The target was a putative tRNA adenosine deaminase-associated protein from Actinomycetota, possibly a single domain of it: MTYFAAVVTRSGHRWRTAEADLTGCESLADLGDIVGDTVGDVRLLLIEQDDEYAAIVRLDAGDDEPRAFLTDGHSADAYPLAAVVAEELTEIGTDDLADDEDAPPAHDSAPFGDAGIVADLGTDADGLLALCEHEGTLPVDVLFAVCEKAGCGEAFEELRG

The starting binder was a nanobody of 122 residues: QVQLVESGGGSVQPGGSLRLSCVVSGYTNVFLGLGWFRQVPGKGLEWVSGIHRYKGNTYYADSVKGRFTISQDNAKNTVYLQMNSLKPEDTAMYYCAALSFYPRSPSSVLYWGKGTQVTVSS

In silico complex, binder last:
Amino acid sequence: MTYFAAVVTRSGHRWRTAEADLTGCESLADLGDIVGDTVGDVRLLLIEQDDEYAAIVRLDAGDDEPRAFLTDGHSADAYPLAAVVAEELTEIGTDDLADDEDAPPAHDSAPFGDAGIVADLGTDADGLLALCEHEGTLPVDVLFAVCEKAGCGEAFEELRG
Amino acid sequence: QVQLVESGGGSVQPGGSLRLSCVVSGYTNVFLGLGWFRQVPGKGLEWVSGIHRYKGNTYYADSVKGRFTISQDNAKNTVYLQMNSLKPEDTAMYYCAALSFYPRSPSSVLYWGKGTQVTVSS
Repeated sequence: MTYFAAVVTRSGHRWRTAEADLTGCESLADLGDIVGDTVGDVRLLLIEQDDEYAAIVRLDAGDDEPRAFLTDGHSADAYPLAAVVAEELTEIGTDDLADDEDAPPAHDSAPFGDAGIVADLGTDADGLLALCEHEGTLPVDVLFAVCEKAGCGEAFEELRG
Repeated sequence: QVQLVESGGGSVQPGGSLRLSCVVSGYTNVFLGLGWFRQVPGKGLEWVSGIHRYKGNTYYADSVKGRFTISQDNAKNTVYLQMNSLKPEDTAMYYCAALSFYPRSPSSVLYWGKGTQVTVSS
């Protein structure tokens, strides 16, 4: 299936955007390498697929490991790329029966991951969760809203179109 | 949307023990870490301990290593801090925190608990 992916980086006060090719990425670390090959103090990988989910992967300069957020954690069951983004988080549902009993497995499409991933860029955790909960909001619209608050909305809109 | 409620604070003599608890409610899968910070009167917030909710790794400030143990019960959405061999310098307000996990500073906290007081005095 076709996906949209973009690397969005900030150096000083300037944002740069470019489409990204995620061919061959099999882990969150591989996705982190995509952003880690770019220049910037803030480095994001933004993903959208089939109007079903969006993902944010972040690895700032100096960070040891990437951070990730999915607008819809259930998409990891249907989309290999969403599963790659969520790789560490699936261990709770798979390996621990007590956690399976307490998980909300069937009654809603919950946001999943680090809701604070862009809090310093103008969309705090509650704001990001609210964007994900709003009916009629497409996953790409969550990415547009995040980019608008961060100051790179025009560049992102020109790229995604 | 996320709430944290601490309990288990109190007064003890030096060398004593306390166990703090923190129950998480609301969206429980939108942060990667849980941890404890403390505030000593006249000082800023100090990170004490953290746990990665999915990988299970535990982390401690040097001042508490070997005396404090962080653990979790994911079935109850609860994190614990077992505090042993308590010293007067451990006296502080202890706050449960939901963490982005990287970095481990007050600025990385997504949600704060209300705090529970721990007092260690002879």

The target site comprised the helical residues Ala125, Asp126, Leu129 and Glu133, the strand residue Arg67, and loops carrying Asp63 to Glu65, Glu88 and Ala110 to Gly116. Numbering runs sequentially along each chain, without an antibody scheme. All structures and binding outcomes were computed, and none was tested experimentally. Each mutant was built from, and compared with, the best design so far, termed the working design.

## Mutant 1

In the binder's CDR1, Val30 to Thr was combined with Phe31 to Gln. Val30 had rested against target Pro111, Ala115 and Leu129, and the backbones of residues 30 and 31 had hydrogen-bonded to Ala115 and Gly113, respectively. The mutant's predicted affinity fell below that of the starting design, which was retained. No reliable pose emerged. A hydroxyl may have suited the nonpolar surroundings of position 30 poorly, although neither substitution was tested alone.

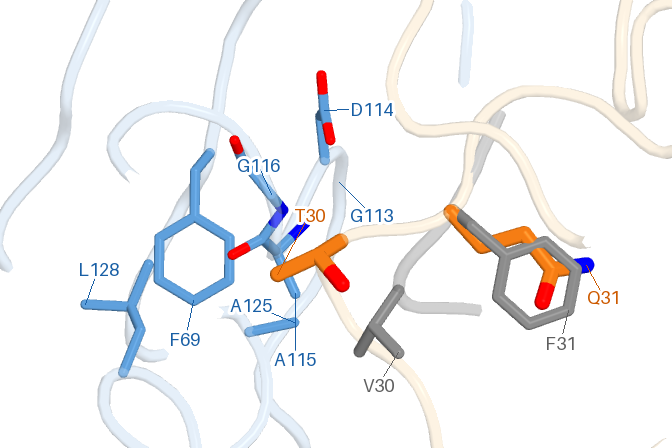
Val30 to Thr and Phe31 to Gln on the earlier pose near target Gly113 to Gly116, with old side chains gray, new ones orange and target residues blue. Dashes in these pictures mark polar contacts in a single prediction; the description keeps to bonds found in a majority of the models.

## Mutant 2

Leu32 to Glu replaced a CDR1 side chain lying against target Leu89 and Asp114. With this substitution, binding was predicted to weaken, and it was discarded. The complex could not be modelled confidently, but a carboxylate would probably be repelled by Asp114.

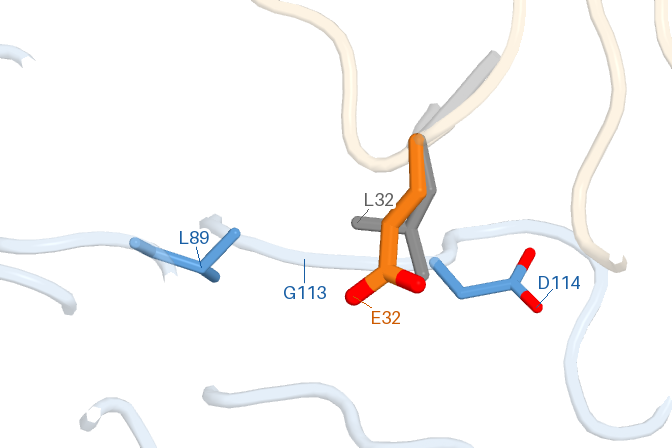
Leu32 to Glu on the earlier pose, beside target Leu89 and Asp114.

## Mutant 3

Tyr102 to Lys and Tyr111 to His were made in CDR3. Tyr102 had grazed target Glu65, while Tyr111 had covered Ala125 and Asp126 and hydrogen-bonded to the latter. The computed verdict was an impaired binder, and the pair was dropped. No dependable pose was obtained; the smaller histidine may have covered the helix less well.

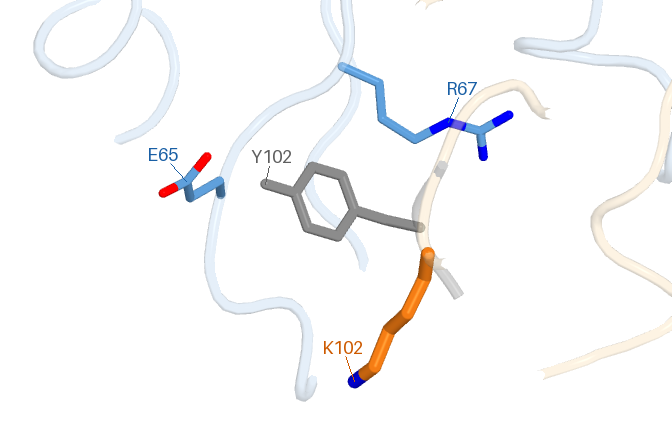
Tyr102 to Lys on the earlier pose, near target Glu65 and Arg67.

## Mutant 4

Arg53 to His altered a CDR2 residue with no stable target contact. Compared with the working design, it was predicted to preserve affinity, and it was not adopted. The histidine met target Pro105, apparently to little effect.

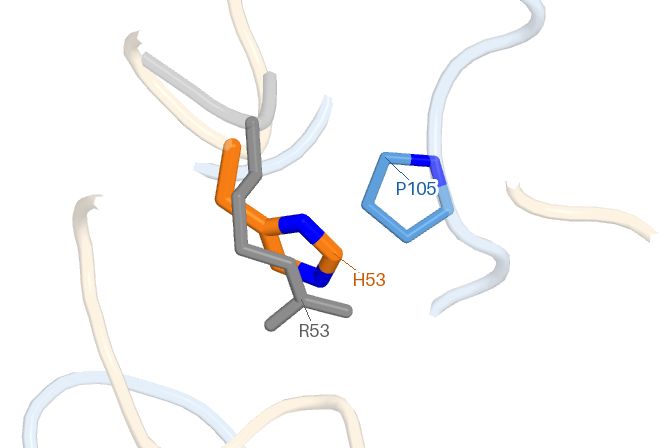
Arg53 to His near target Pro105, with the old binder laid onto the new pose.

## Mutant 5

Tyr111 to Trp enlarged the CDR3 ring facing target Ala125 and Asp126. Predicted affinity rose far above that of the starting design, and this mutant became the working design. Tryptophan kept those contacts, including the hydrogen bond to Asp126, and also reached Leu129, while binder Tyr27 gained contact with Ala110. The indole probably buried more of the helix while still offering a hydrogen-bond donor.

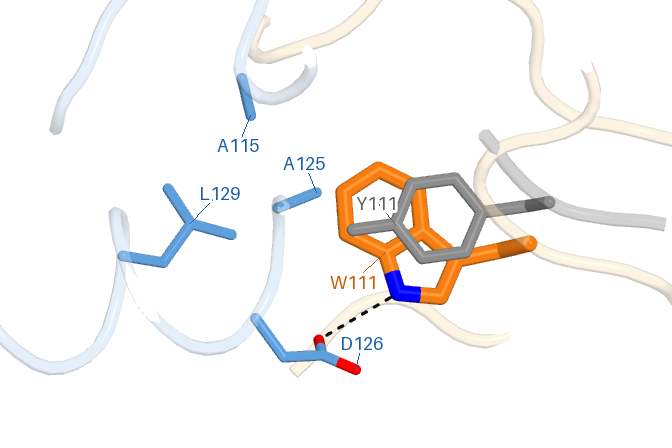
Tyr111 to Trp beside target Ala125, Asp126 and Leu129.

## Mutant 6

This mutant combined Asn29 to Ala, Leu32 to Tyr, Tyr54 to Trp and Ser100 to Gly. On the target, Asn29 had contacted Phe112 and the Gly113 backbone, Leu32 had met Leu89, Tyr54 had lain against Leu89, Pro104 and Phe112, and Ser100 had hydrogen-bonded to Asp114. Once these were introduced, modelled binding weakened greatly, and the set was rejected. The pose was uncertain. Crowding near Leu89 and loss of the serine hydroxyl were both plausible causes.

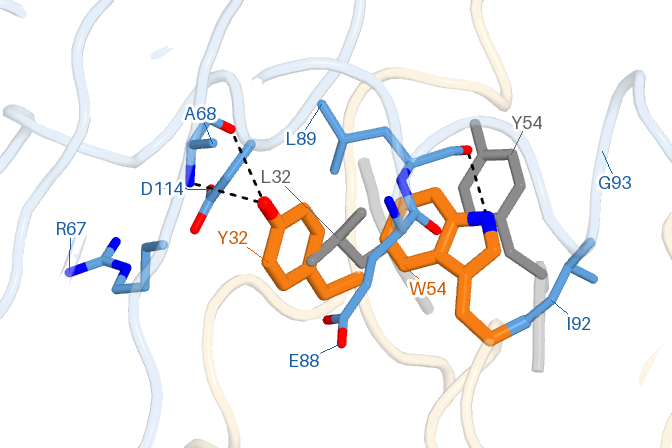
Tyr54 to Trp and Leu32 to Tyr near target Glu88, Leu89 and Asp114.

## Mutant 7

Tyr27 to Ser, Arg53 to Phe, Tyr54 to Val and Leu110 to Ile spanned all three CDRs. Tyr27 had contacted target Ala110, Pro111 and Leu129 and hydrogen-bonded to Glu133, and Tyr54 had adjoined Leu89, Pro104 and Phe112. Arg53 had only brushed Pro104, and Leu110 had brushed Asp114 and Gly116. The prediction was a severely impaired binder, which was set aside. No credible pose was found, possibly because both tyrosine rings had gone.

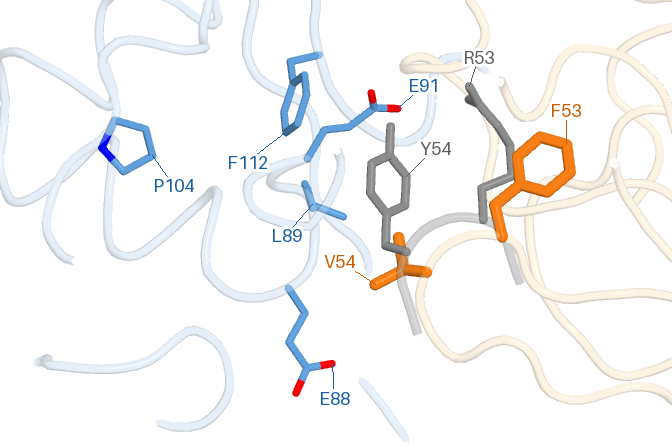
Tyr54 to Val and Arg53 to Phe near target Leu89, Pro104 and Phe112.

## Mutant 8

Lys55 to Asn neutralized a CDR2 residue that had touched target Glu91 and formed a salt bridge with Glu88. It was predicted to reduce affinity, so lysine was kept. Asparagine met Ile92 instead, and binder Asn29 gained a hydrogen bond to Asp108, but these apparently did not make up for the lost charge pair.

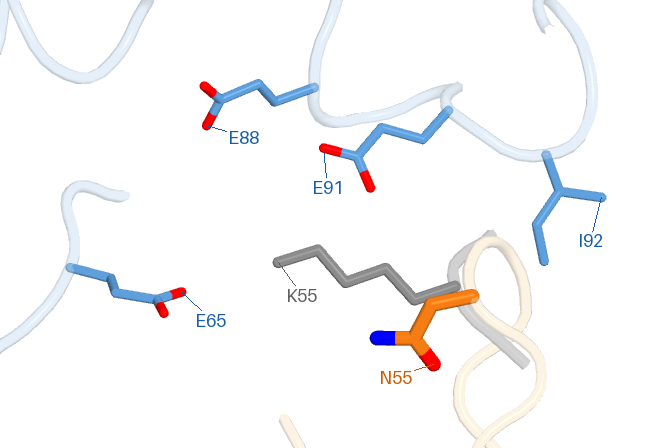
Lys55 to Asn among target Glu65, Glu88, Glu91 and Ile92.

## Mutant 9

Leu32 to Arg and Tyr54 to Leu changed two binder residues touching target Leu89, the tyrosine also reaching Pro104 and Phe112. Predicted affinity sank far below that of the working design, and neither was kept. The mutant could not be placed reliably. Arginine may have been too long, or leucine a poor substitute for a flat ring.

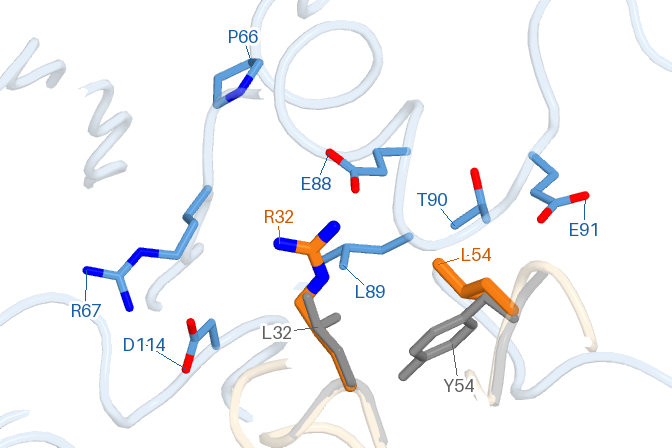
Tyr54 to Leu and Leu32 to Arg on the earlier pose, near target Leu89 and Asp114.

## Mutant 10

Tyr27 to Lys was paired with Ser100 to Asp. The tyrosine had bridged target Ala110, Pro111, Leu129 and Glu133, and the serine had hydrogen-bonded to Asp114. With both in place, binding was expected to weaken sharply, and they were abandoned. No trustworthy pose resulted. Lysine probably could not reproduce the ring's packing, and aspartate would have faced a like charge.

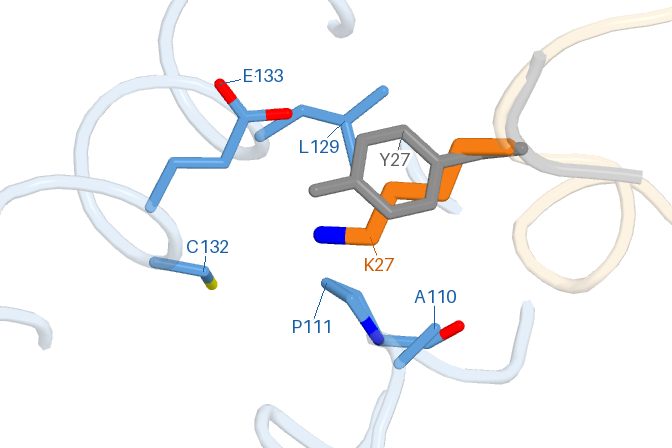
Tyr27 to Lys on the earlier pose, near target Pro111, Leu129 and Glu133.

## Mutant 11

Asn29 to Asp altered the CDR1 residue that lay against target Phe112 and shared a backbone hydrogen bond with Gly113. The computed verdict was a much poorer binder, and asparagine stayed. The pose was unresolved. Since the two side chains are similar in shape, the likely cause was added negative charge against an acidic target, or loss of the amide donor.

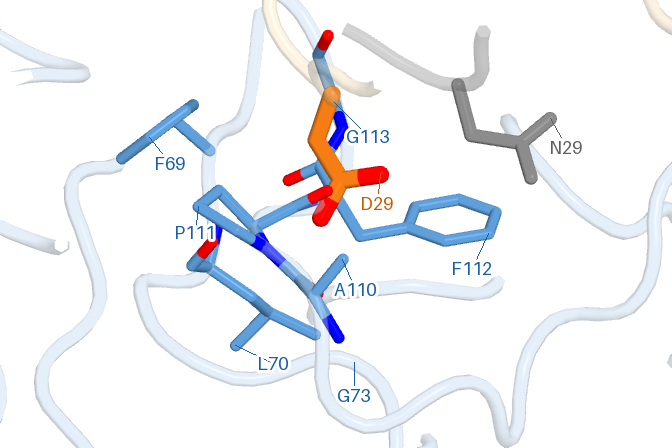
Asn29 to Asp on the earlier pose, beside target Pro111, Phe112 and Gly113.

## Mutant 12

Arg53 to Lys kept the charge of a binder residue that had grazed target Pro104. It was predicted to leave affinity about level, and the working design stood. Lysine made no lasting contact and binder Tyr54 lost touch with Pro104, suggesting that this edge of the interface contributed little.

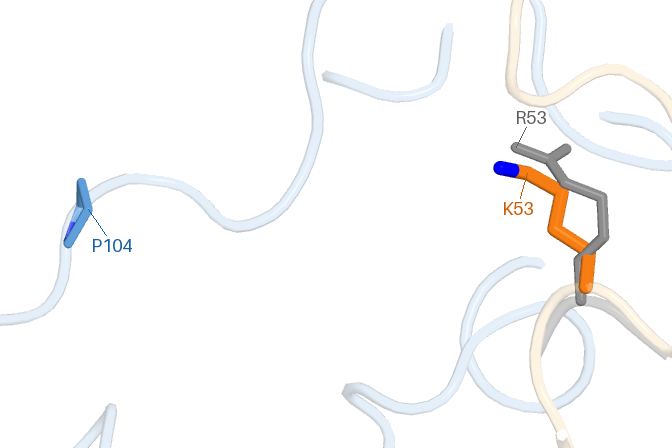
Arg53 to Lys near target Pro104.

## Mutant 13

Leu110 to Phe enlarged a CDR3 residue in light contact with target Asp114 and Gly116. Predicted affinity dropped far below that of the working design, so leucine remained. The ring settled against Gly116 and Ala125, but binder Leu32 lost Leu89, and Tyr54 exchanged Pro104 for Ile92. The added bulk may have shifted the binder on the site.

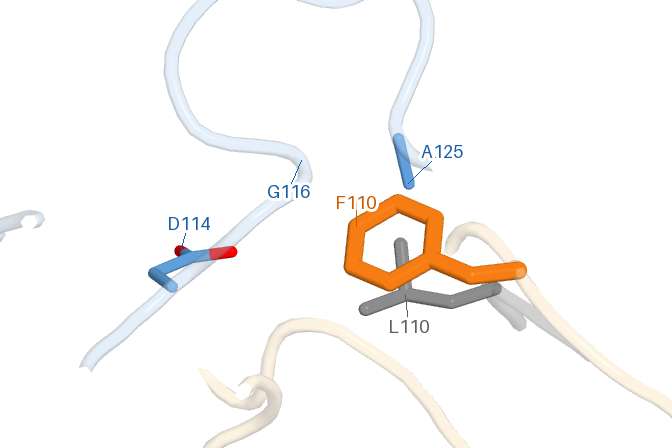
Leu110 to Phe beside target Asp114, Gly116 and Ala125.

## Mutant 14

Phe31 to Thr, Leu32 to His, Tyr54 to Arg and Leu110 to Ser were made together. On the target, Phe31 had bonded to the Gly113 backbone, Leu32 and Tyr54 had shared Leu89, Tyr54 had also met Pro104 and Phe112, and Leu110 had skimmed Asp114 and Gly116. With these changes, modelled binding weakened greatly, and none was retained. No convincing pose was obtained, perhaps because so much nonpolar surface was removed at once.

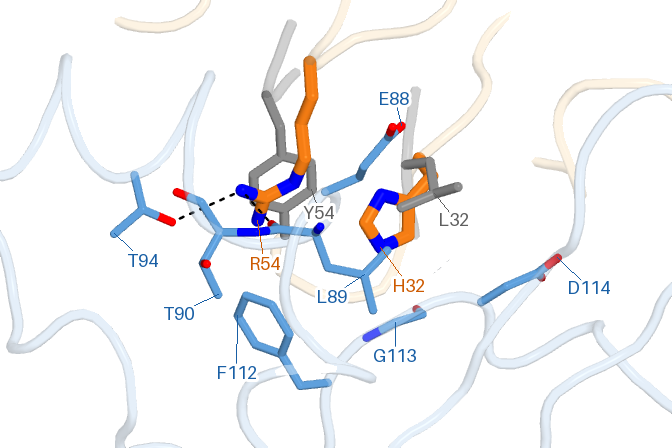
Tyr54 to Arg and Leu32 to His near target Leu89, Phe112 and Asp114.

## Mutant 15

Val30 to Met lengthened the CDR1 side chain nestled among target Pro111, Ala115 and Leu129. The prediction was a strongly impaired binder, and valine was kept. The mutant had no reliable pose. Methionine probably overfilled the space, which could have disrupted the backbone hydrogen bond to Ala115.

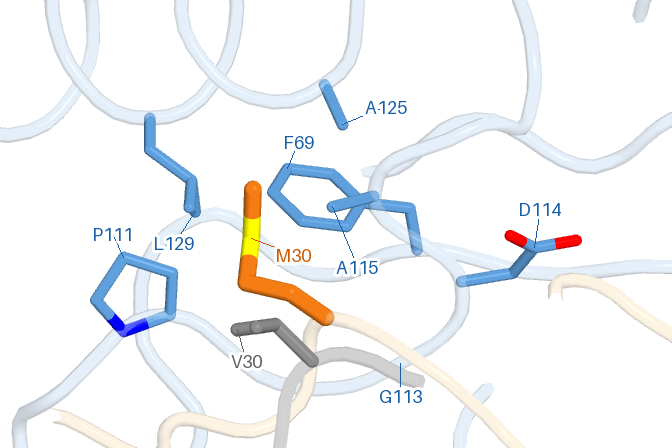
Val30 to Met on the earlier pose, among target Pro111, Ala115 and Leu129.

## Mutant 16

This mutant combined Leu32 to Val, Arg53 to His, Tyr54 to Phe and Phe101 to Tyr. Leu32 had touched target Leu89, Arg53 had grazed Pro104, Tyr54 had met Leu89, Pro104 and Phe112, and Phe101 had made no stable contact. The set was predicted to enhance affinity and became the working design.

Val32 now lay against Asp114, Phe54 added Thr90 and Gly113 to its contacts, and Tyr101 reached Arg67, while His53 still only grazed Pro104. Elsewhere, binder Leu110 gained Ala125 and Val30 lost its packing against Ala115. Trimming positions 32 and 54 while keeping them nonpolar may have allowed a closer fit, but no single substitution could be credited.

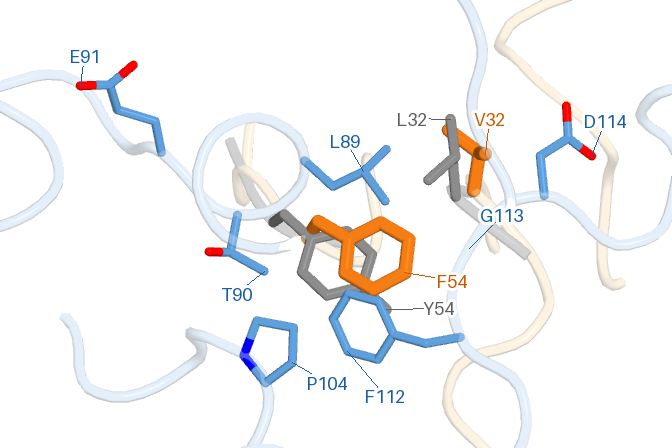
Tyr54 to Phe and Leu32 to Val near target Leu89, Thr90, Phe112 and Asp114.

## Mutant 17

Pro103 to Leu and Pro106 to Leu replaced CDR3 residues without stable target contacts. Predicted affinity rose above that of the working design, and both were carried forward. Neither leucine engaged the target, but binder Tyr101 gained a hydrogen bond to the Glu65 backbone, and Tyr102 one to Asp63. Removing the prolines may have freed the loop to position these tyrosines.

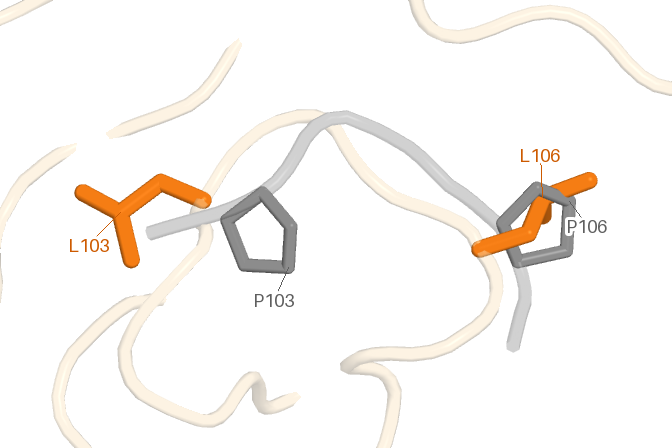
Pro103 to Leu and Pro106 to Leu, with no target residue close enough to be drawn.

## The resulting design

Mutant 17 was the best design overall, with a confidently modelled interface and far stronger predicted binding than the start. It carried Val32, His53, Phe54, Tyr101, Leu103, Leu106 and Trp111.

Its sequence was: QVQLVESGGGSVQPGGSLRLSCVVSGYTNVFVGLGWFRQVPGKGLEWVSGIHHFKGNTYYADSVKGRFTISQDNAKNTVYLQMNSLKPEDTAMYYCAALSYYLRSLSSVLWWGKGTQVTVSS

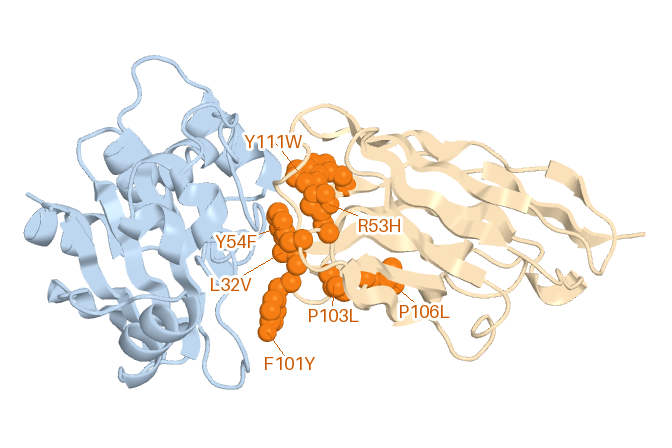
The final complex, with the target pale blue, the binder pale orange and side chains that differ from the start as orange spheres.

## What the predictions favored

The predictions favored a CDR1 fitted closely to the target's Ala110 to Ala115 loop. Binder residues 29 to 31 supplied backbone hydrogen bonds, with neutral Asn29 and compact Val30 preferred, while Tyr27 linked that loop to Leu129 and Glu133. The clearest single gain was a large aromatic donor, Trp111, against the Ala125 to Leu129 helix.

The favored design also had a small nonpolar residue at binder position 32, a phenyl ring at 54 against target Phe112, and hydroxyls at 100 to 102 facing Asp114, Arg67, Glu65 and Asp63, although these were never isolated. Positive charge was preferred at 55, where lysine paired first with Glu88 and finally with Glu65. Position 53 tolerated histidine or lysine, and the design without prolines at 103 and 106 fared better. The predictions argued against acidic residues at 29 and 32, extra bulk at 30 and 110, and combinations that removed the rings at 27 or 54.